User: The target is a phage repressor protein from Halobacteria: MRPTPGWMTMTDLVILEFLNDYNLELAPKPLYRNLNRHGHDIGYSTVRGRLPELAEKGLLVKDSDGYYQLSDLGREYLTGDIDADELEDA

The starting nanobody, numbered sequentially, is: EVQLVESGGGLVQPGGSLTLSCAASGSTSGISIMAWYRQAPGKKRELVAGIARSGIANYMDSVKGRFTISRDNAKNSVYLQMNSLRAEDTAVYYCAAYTFRPGLNLYWGQGTLVTVSS

This is the structural model for those sequences.
């Protein structure tokens, strides 16, 4: 078991794993819609609020058009190359 | 195409412990995150804990330090060790599996009841 950093939520983990699995870049609304297909109940405001936080922590990269994708740091965390302690201070 | 079967629910005293299990079958190679949700009577279903294929685990605040989620990828199973149980933990617990192919899908088990009562 590998813990998440104290600031990270389950919504964050879902976003990170989804973007990693498909190697996608998405704007907040399309990301929200895809996360909530088939009965999820994650609010749009929740998804929209988490994306800037993940980008501030360096796990996502936001482009000038407002699209988010997984960063190299984000991939390293998900693959186990870095641990949660390294993300707590980012 | 994923079937989930929970087990391990029951009646337990406050302060007690219980382990929930969930086995996945069917098209399991596409499962990314496995999770436990719960729903108490008259309340909305809430996420309790989730665990990625890599073992990264996250918990809702009220269960941190008391519950431990784990998974056995070889058995396609997820477990929830619940310690220091409280009356507010009483709920039907649901196993869930996220698949991302061809699009995002969430599969649910039928649920297992946990009652915490004196």
């Amino acid at each position: 078991m590998r813990p998440t950093p104290g600031w990270m939520t389950m919504t964050d983990l879902v976003i990170l794993e989804f973007l990693n699995d498909y190697n996608l870049e998405l704007a907040p609304k399309p990301l929200y819609r895809n996360l909530n297909r088939h009965g999820h109940d994650i609010g749009y405001s929740t998804v929209r609020g988490r994306l800037p936080e993940l980008a501030e922590k360096g796990l996502l990269v936001k482009d000038s058009d407002g699209y988010y994708q997984l960063s190299d740091l984000g991939r390293e965390y998900l693959t186990g190359d870095i641990d949660a302690d390294e993300l707590e201070d980012a | 195409e994923v079937q989930l079967v929970e087990s391990g629910g029951g009646l337990v005293q406050p302060g007690g412990s219980l382990t929930l299990s969930c086995a996945a079958s069917g098209s399991t190679s596409g499962i990314s995150i496995m999770a436990w949700y719960r729903q108490a009577p008259g309340k909305k279903r809430e996420l309790v804990a989730g665990i990625a294929r890599s073992g990264i685990a996250n918990y809702m605040d009220s269960v941190k330090g008391r519950f431990t989620i784990s998974r056995d990828n070889a058995k396609n199973s997820v477990y929830l060790q619940m310690n220091s149980l409280r009356a507010e933990d009483t709920a039907v617990y649901y196993c869930a599996a996220y698949t991302f192919r061809p699009g995002l899908n969430l599969y649910w088990g039928q649920g297992t009841l946990v009652t915490v009562s004196s």

Reply: The structures and binding effects are computed rather than measured, and may be mistaken.

User: The first variant changes nanobody isoleucine 56 to leucine, tyrosine 98 to phenylalanine and asparagine 105 to tyrosine. Ile56 touches target Arg2, Leu13, Tyr77 and Leu78; the others hydrogen-bond to target His40 and His38, respectively. Keep, cut, or indifferent?

Reply: Indifferent; predicted binding is flat, so the starting design stays. Leucine adds target Thr4, while both histidine hydrogen bonds disappear, suggesting they are dispensable or compensated for.

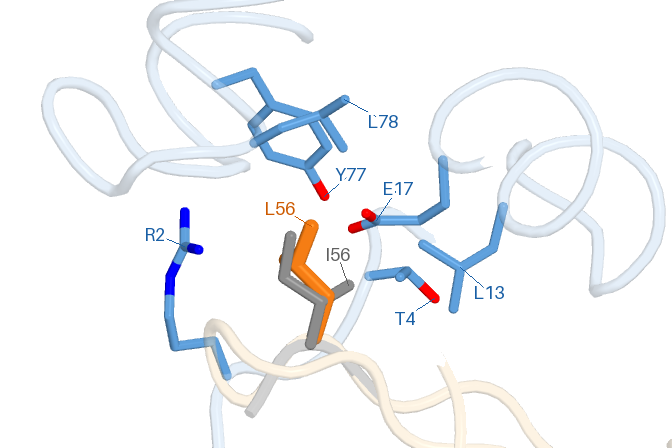
Isoleucine 56 (gray) to leucine (orange), with target Arg2, Leu13, Tyr77 and Leu78 in blue. Throughout, dashed lines are the polar contacts of just the one model drawn; the description keeps to bonds found in a majority of the models.

User: Next come asparagine 58 to leucine and asparagine 105 to arginine. Asn58 hydrogen-bonds to target Thr4 and the Met8 and Met10 backbone, Asn105 to target His38. How would you describe the impact?

Reply: Positive, the predictions say, making this the best design so far. Leu58 rests against target Thr4, Met10 and Leu13, and Arg105 against His38. Leucine may suit that greasy patch better than a polar amide, though neither mutation is isolated.

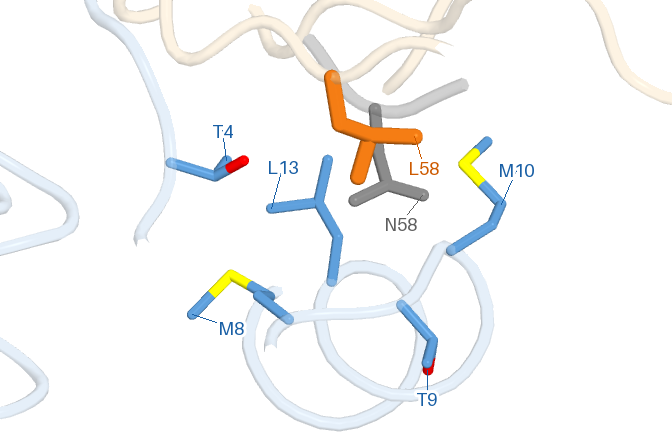
Asparagine 58 to leucine, beside target Thr4, Met10 and Leu13.

User: Nanobody Ala57 touches target Met1 and pairs backbones with Arg2 and Thr4. Does alanine 57 to phenylalanine outperform the best design so far?

Reply: No, they are predicted to perform alike, so alanine stays. Phenylalanine spreads over target Met1, Arg2 and Pro3, but covering a possibly flexible chain end may earn little.

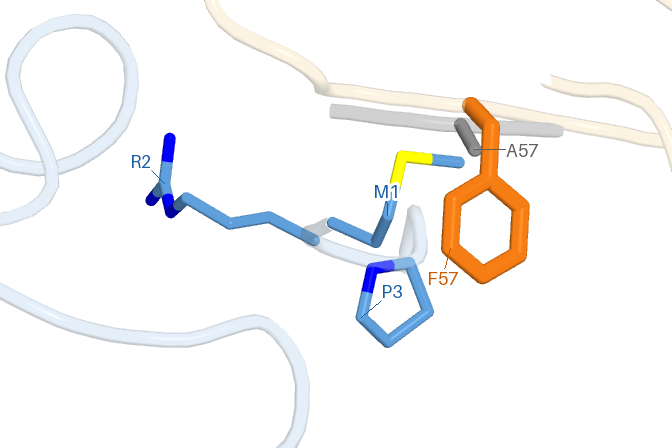
Alanine 57 to phenylalanine, beside target Met1, Arg2 and Pro3.

User: Give me a call on proline 102 to tryptophan with leucine 106 to serine. Pro102 contacts target Tyr22, Arg37 and His38; Leu106 contacts target His40.

Reply: Indifferent; modelled binding is flat, and neither is kept. Trp102 bonds to target Arg37 and His38 through its backbone, while Ser106 only grazes His40. The large ring apparently finds nowhere to settle.

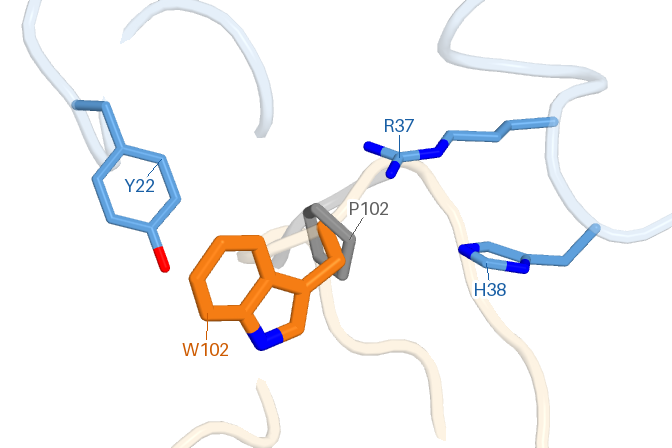
Proline 102 to tryptophan, near target Tyr22, Arg37 and His38.

User: What is the impact of phenylalanine 100 to tryptophan with leucine 106 to serine? Phe100 lies against target Val14, Glu17 and Phe18, Leu106 against target His40.

Reply: Negative, by prediction. The nanobody cannot be placed reliably, so its contacts are unknown. Since Ser106 appears in the previous, neutral variant, crowding by tryptophan is the likelier cause.

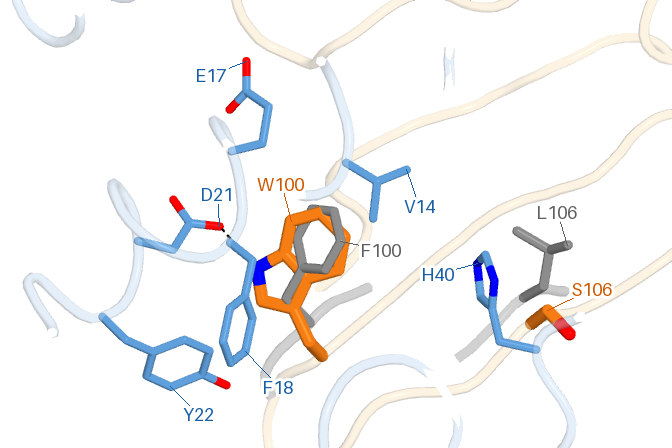
Phenylalanine 100 to tryptophan and leucine 106 to serine, with target Val14, Phe18 and His40.

User: Take leucine 58 to tyrosine, glycine 103 to proline and leucine 106 to asparagine. On the target, the first touches Thr4, Met10 and Leu13, the second skims Arg37 and its surroundings, and the third meets His40. Does this variant outperform?

Reply: No, it is predicted to underperform. Tyr58 loses target Thr4 and Leu13, Pro103 makes no lasting contact, and Asn106 shifts to target His38 and Gly39. Poorer packing or a stiffened loop could be responsible.

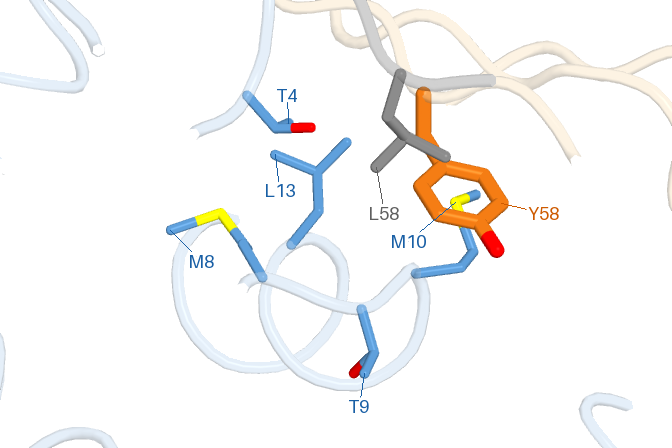
Leucine 58 to tyrosine, beside target Thr4, Thr9, Met10 and Leu13.

User: Now glycine 55 to serine, phenylalanine 100 to serine and glycine 103 to alanine. Gly55 pairs backbones with target Arg2, Phe100 covers target Val14, Glu17 and Phe18, and Gly103 makes only glancing contacts. Keep, cut, or indifferent?

Reply: Cut; predicted binding worsens. Ser55 keeps its pairing and Ala103 stays peripheral. Ser100 hydrogen-bonds to target Asp21 but gives up the ring's hydrophobic contacts, plausibly the main cost.

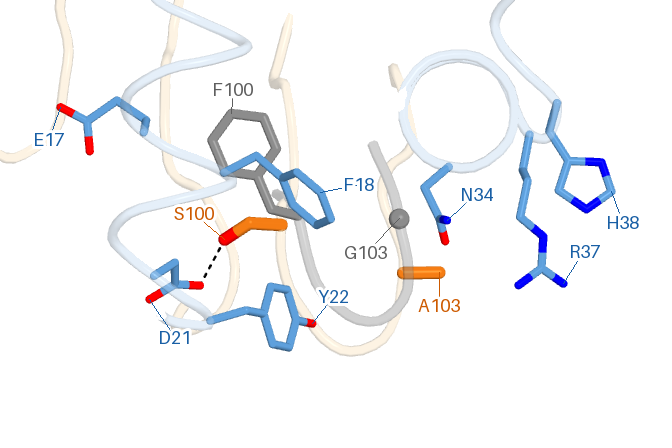
Phenylalanine 100 to serine and glycine 103 to alanine, near target Phe18, Asp21 and Tyr22.

User: Nanobody Ala52 just brushes target Leu13 and Glu17. How does alanine 52 to arginine affect binding?

Reply: The predicted impact is strongly negative, and no dependable arrangement emerges. Although target Glu17 offers an opposite charge, there is probably too little room for arginine.

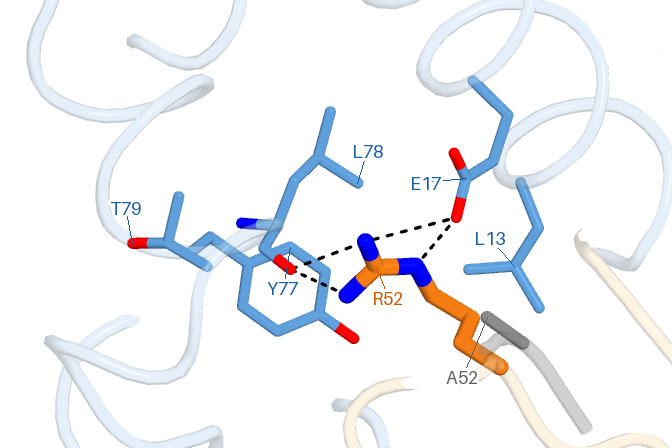
Alanine 52 to arginine, with target Leu13, Glu17 and Leu78.

User: Nanobody Tyr98 leans on target Met10 and Val14. Does tyrosine 98 to asparagine beat the best design so far?

Reply: No, it underperforms in the predictions. Asn98 hydrogen-bonds to target His40 but leaves both hydrophobic partners, suggesting that one polar bond cannot replace the ring's packing.

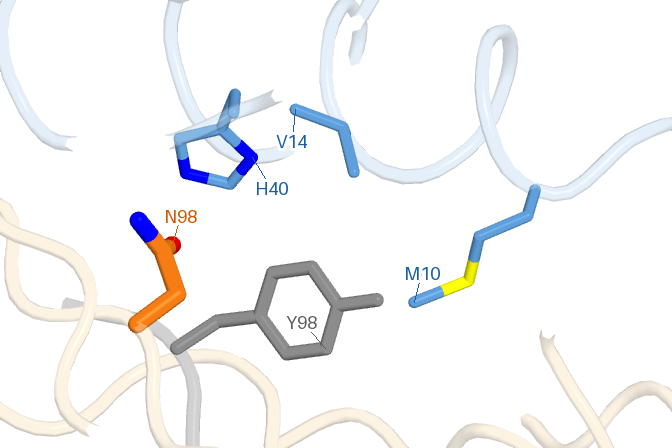
Tyrosine 98 to asparagine, beside target Met10, Val14 and His40.

User: Your call on isoleucine 33 to valine, isoleucine 56 to leucine and glycine 103 to asparagine? Ile33 touches target Met10, Leu13, Val14 and Glu17; Ile56 touches target Arg2, Tyr77 and Leu78; Gly103 hardly engages.

Reply: Cut; computed binding worsens. Val33 loses target Val14, Leu56 adds target Thr4 and Leu13, and Asn103 remains marginal. The shorter valine may leave a gap, but the effects cannot be separated.

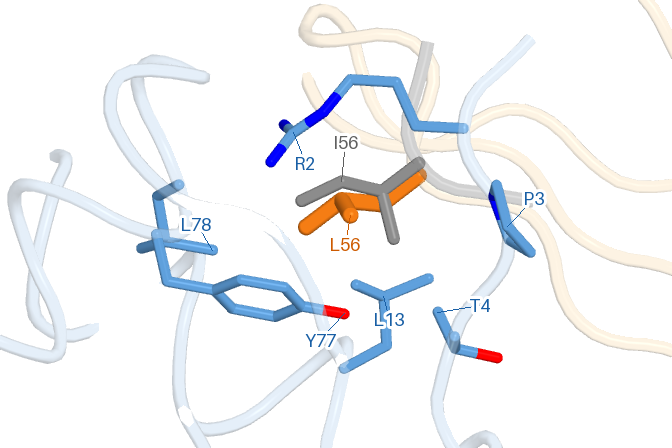
Isoleucine 56 to leucine, among target Arg2, Thr4, Leu13 and Tyr77.

User: What impact do glycine 50 to glutamine and tyrosine 98 to phenylalanine have? Gly50 grazes target Met10, while Tyr98 covers target Met10 and Val14.

Reply: A negative one is expected, with the complex too uncertain to read contacts from. Phe98 appears earlier in a neutral variant, so glutamine crowding target Met10 is a reasonable suspicion.

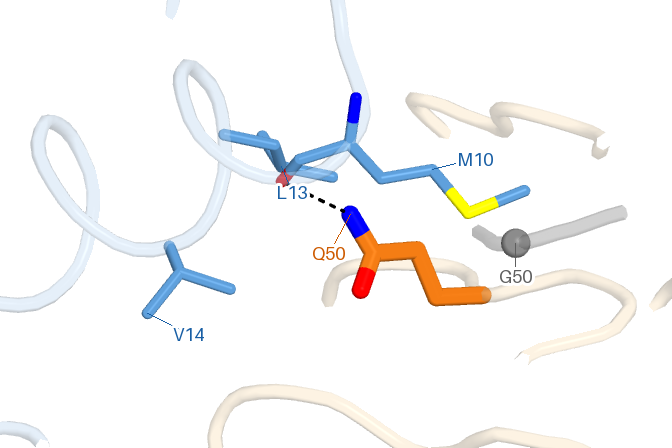
Glycine 50 to glutamine, with target Met10, Leu13 and Val14.

User: Nanobody Pro102 sits against target Arg37 and His38, with backbone bonds to Tyr22 and Arg37. Does proline 102 to aspartate outperform?

Reply: Yes, it is predicted to outperform and becomes the best design so far. Asp102 makes just a backbone bond to target His38, so contacts do not explain the gain. A freer loop or negative charge near target Arg37 might.

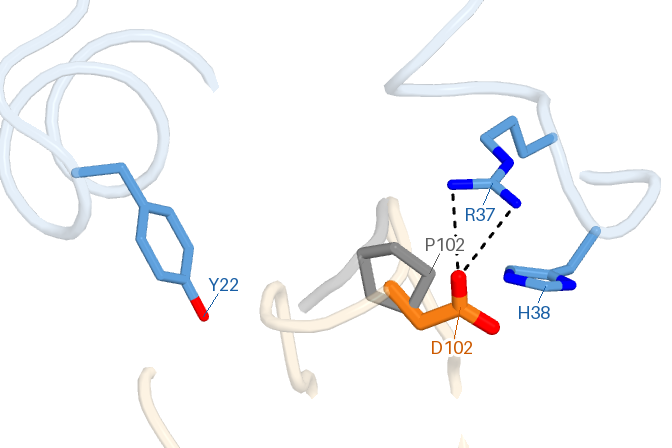
Proline 102 to aspartate, near target Tyr22, Arg37 and His38.

User: Consider alanine 52 to methionine with aspartate 102 to tyrosine. Ala52 now rests on target Leu13 and Glu17, and Asp102 bonds to target His38. Keep, cut, or indifferent?

Reply: Cut; predicted binding worsens sharply. Met52 adds target Leu78, and Tyr102 adds a backbone bond to target Arg37. Bulk at 52 or lost charge at 102 may outweigh those extra contacts.

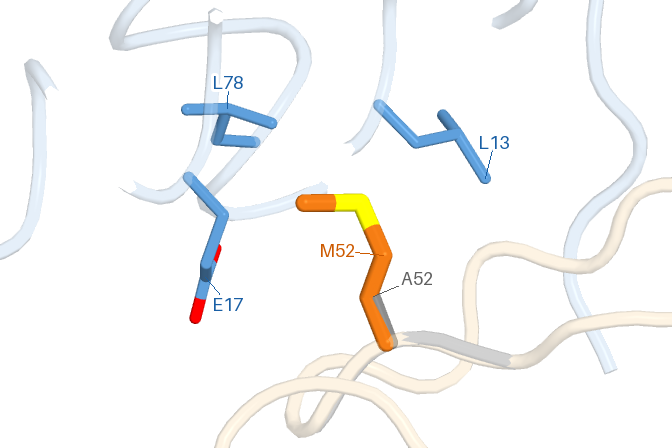
Alanine 52 to methionine, beside target Leu13, Glu17 and Leu78.

User: How would you describe alanine 57 to threonine with arginine 101 to lysine? Ala57 contacts target Met1 and Arg2; Arg101's backbone bonds to target Tyr22.

Reply: Negative for modelled binding. Lys101 keeps that bond and Thr57 adds bonds to target Thr4. Nanobody Leu58 slips from target Leu13 to Thr9, but the cause is unclear.

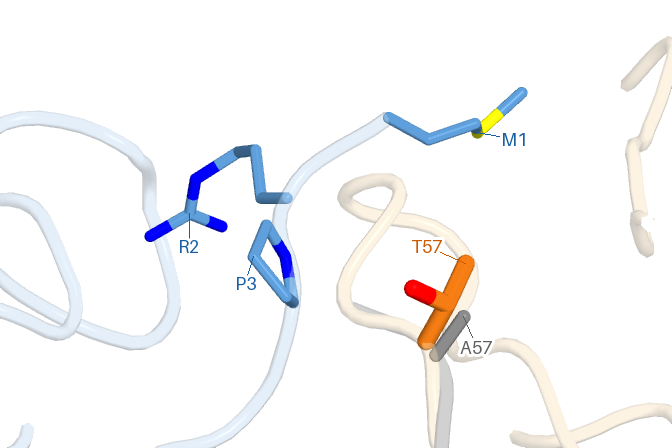
Alanine 57 to threonine, beside target Met1, Arg2 and Pro3.

User: Try alanine 35 to isoleucine, glycine 55 to leucine and arginine 105 to glutamine. Ala35 has no stable contact, while the others hydrogen-bond to target Arg2 and His38, respectively. Does this variant outperform?

Reply: No, it is predicted to underperform by a wide margin. Ile35 scarcely reaches target Met10, Leu55 keeps its backbone bond, and Gln105 loses its hydrogen bond. Nanobody Ser54 also releases target Arg2 and Leu78, so added bulk may distort that loop.

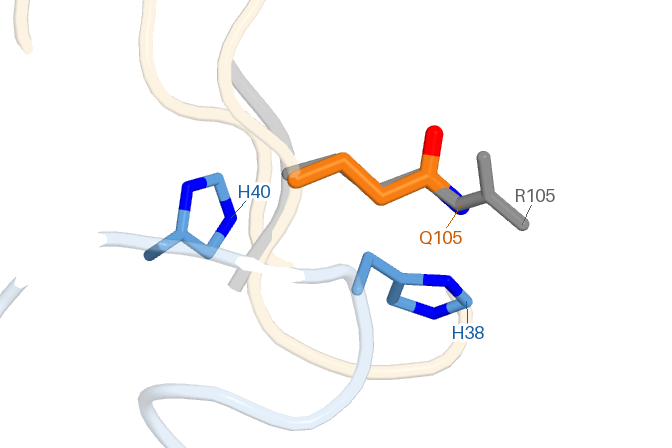
Arginine 105 to glutamine, near target His38 and His40.

User: Give me a call on alanine 57 to phenylalanine, arginine 101 to alanine and glycine 103 to leucine. On the target, the first contacts Met1 and Arg2, the second bonds to Tyr22, and the third skims Asn34, Arg37 and His38.

Reply: Keep; predicted binding improves, giving a new best design so far. Phe57 covers target Met1 through Pro3, Ala101 only brushes target Tyr22, and Leu103 reaches target Phe18 and Arg37. Phe57 alone is neutral earlier, so the gain may come from leucine's packing, arginine's removal or the combination.

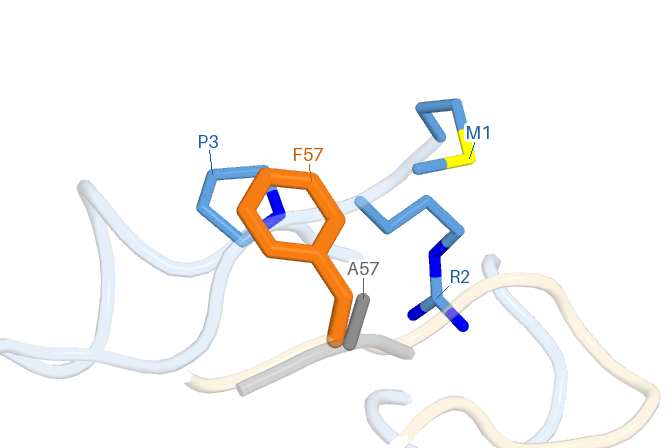
Alanine 57 to phenylalanine, with target Met1, Arg2 and Pro3.

User: What is the impact of alanine 52 to glycine, aspartate 102 to glutamate and leucine 104 to valine? Ala52 grazes target Glu17, Asp102 hydrogen-bonds to target His38, and Leu104 lies against target Leu35 and His40.

Reply: Strongly negative, as computed. Gly52 stays marginal, Glu102 loses target His38, and Val104 trades target His40 for Phe18. Nanobody Leu103 loses its packing too, suggesting that the loop shifts.

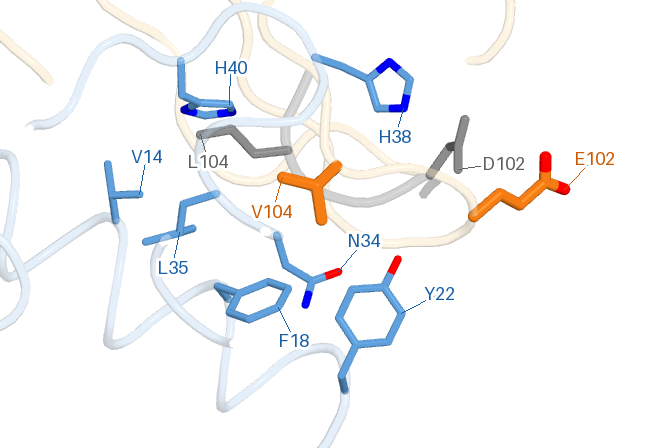
Leucine 104 to valine and aspartate 102 to glutamate, near target Phe18, Leu35, His38 and His40.

User: And leucine 104 to valine alone, at that same contact with target Leu35 and His40? Does it outperform the best design so far?

Reply: No, it is expected to underperform. Valine keeps both partners and adds target Phe18, but loses the backbone bond to His40. Branching close to the backbone may suit this loop poorly.

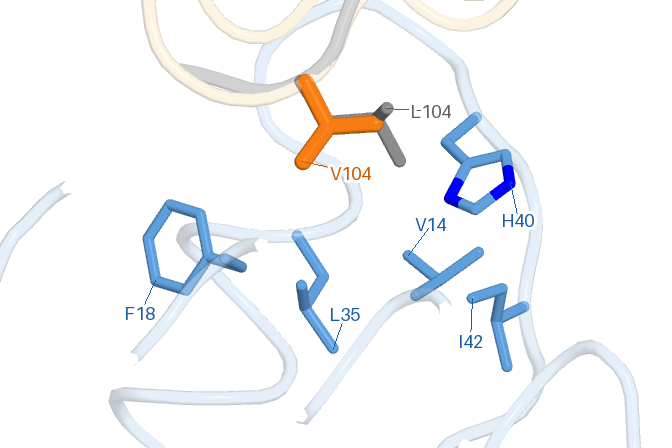
Leucine 104 to valine, beside target Phe18, Leu35 and His40.

User: Which design is best overall?

Reply: It carries Phe57, Leu58, Ala101, Asp102, Leu103 and Arg105. It is predicted to bind far better than the start, with moderate confidence in the interface: EVQLVESGGGLVQPGGSLTLSCAASGSTSGISIMAWYRQAPGKKRELVAGIARSGIFLYMDSVKGRFTISRDNAKNSVYLQMNSLRAEDTAVYYCAAYTFADLLRLYWGQGTLVTVSS

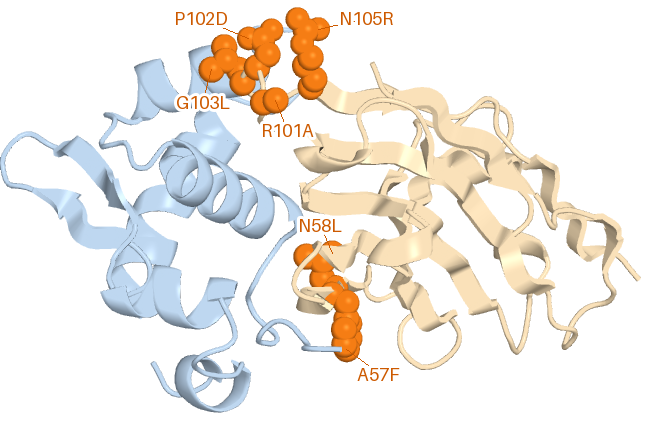
The final complex, with the target pale blue, the nanobody pale orange and mutated side chains as orange spheres.

User: What does this target want from a binder?

Reply: The predictions favor hydrophobic cover for the target helix bearing Met10, Leu13, Val14 and Phe18, supplied by aliphatic side chains at nanobody positions 33, 56, 58 and 103 and aromatic rings at 98 and 100. On one flank, nanobody residues 55 and 57 pair backbones with target Arg2 and Thr4. On the other, nanobody Asp102 and Arg105 hydrogen-bond to target His38, while nanobody Leu104 fits against target Leu35 and His40.

They disfavor arginine at nanobody position 52, asparagine at 98 and valine at 104. Less directly, combined mutations warn against bulk at 50 or 52 and against replacing Phe100. Fit appears to matter most, since added contacts often bring no predicted gain.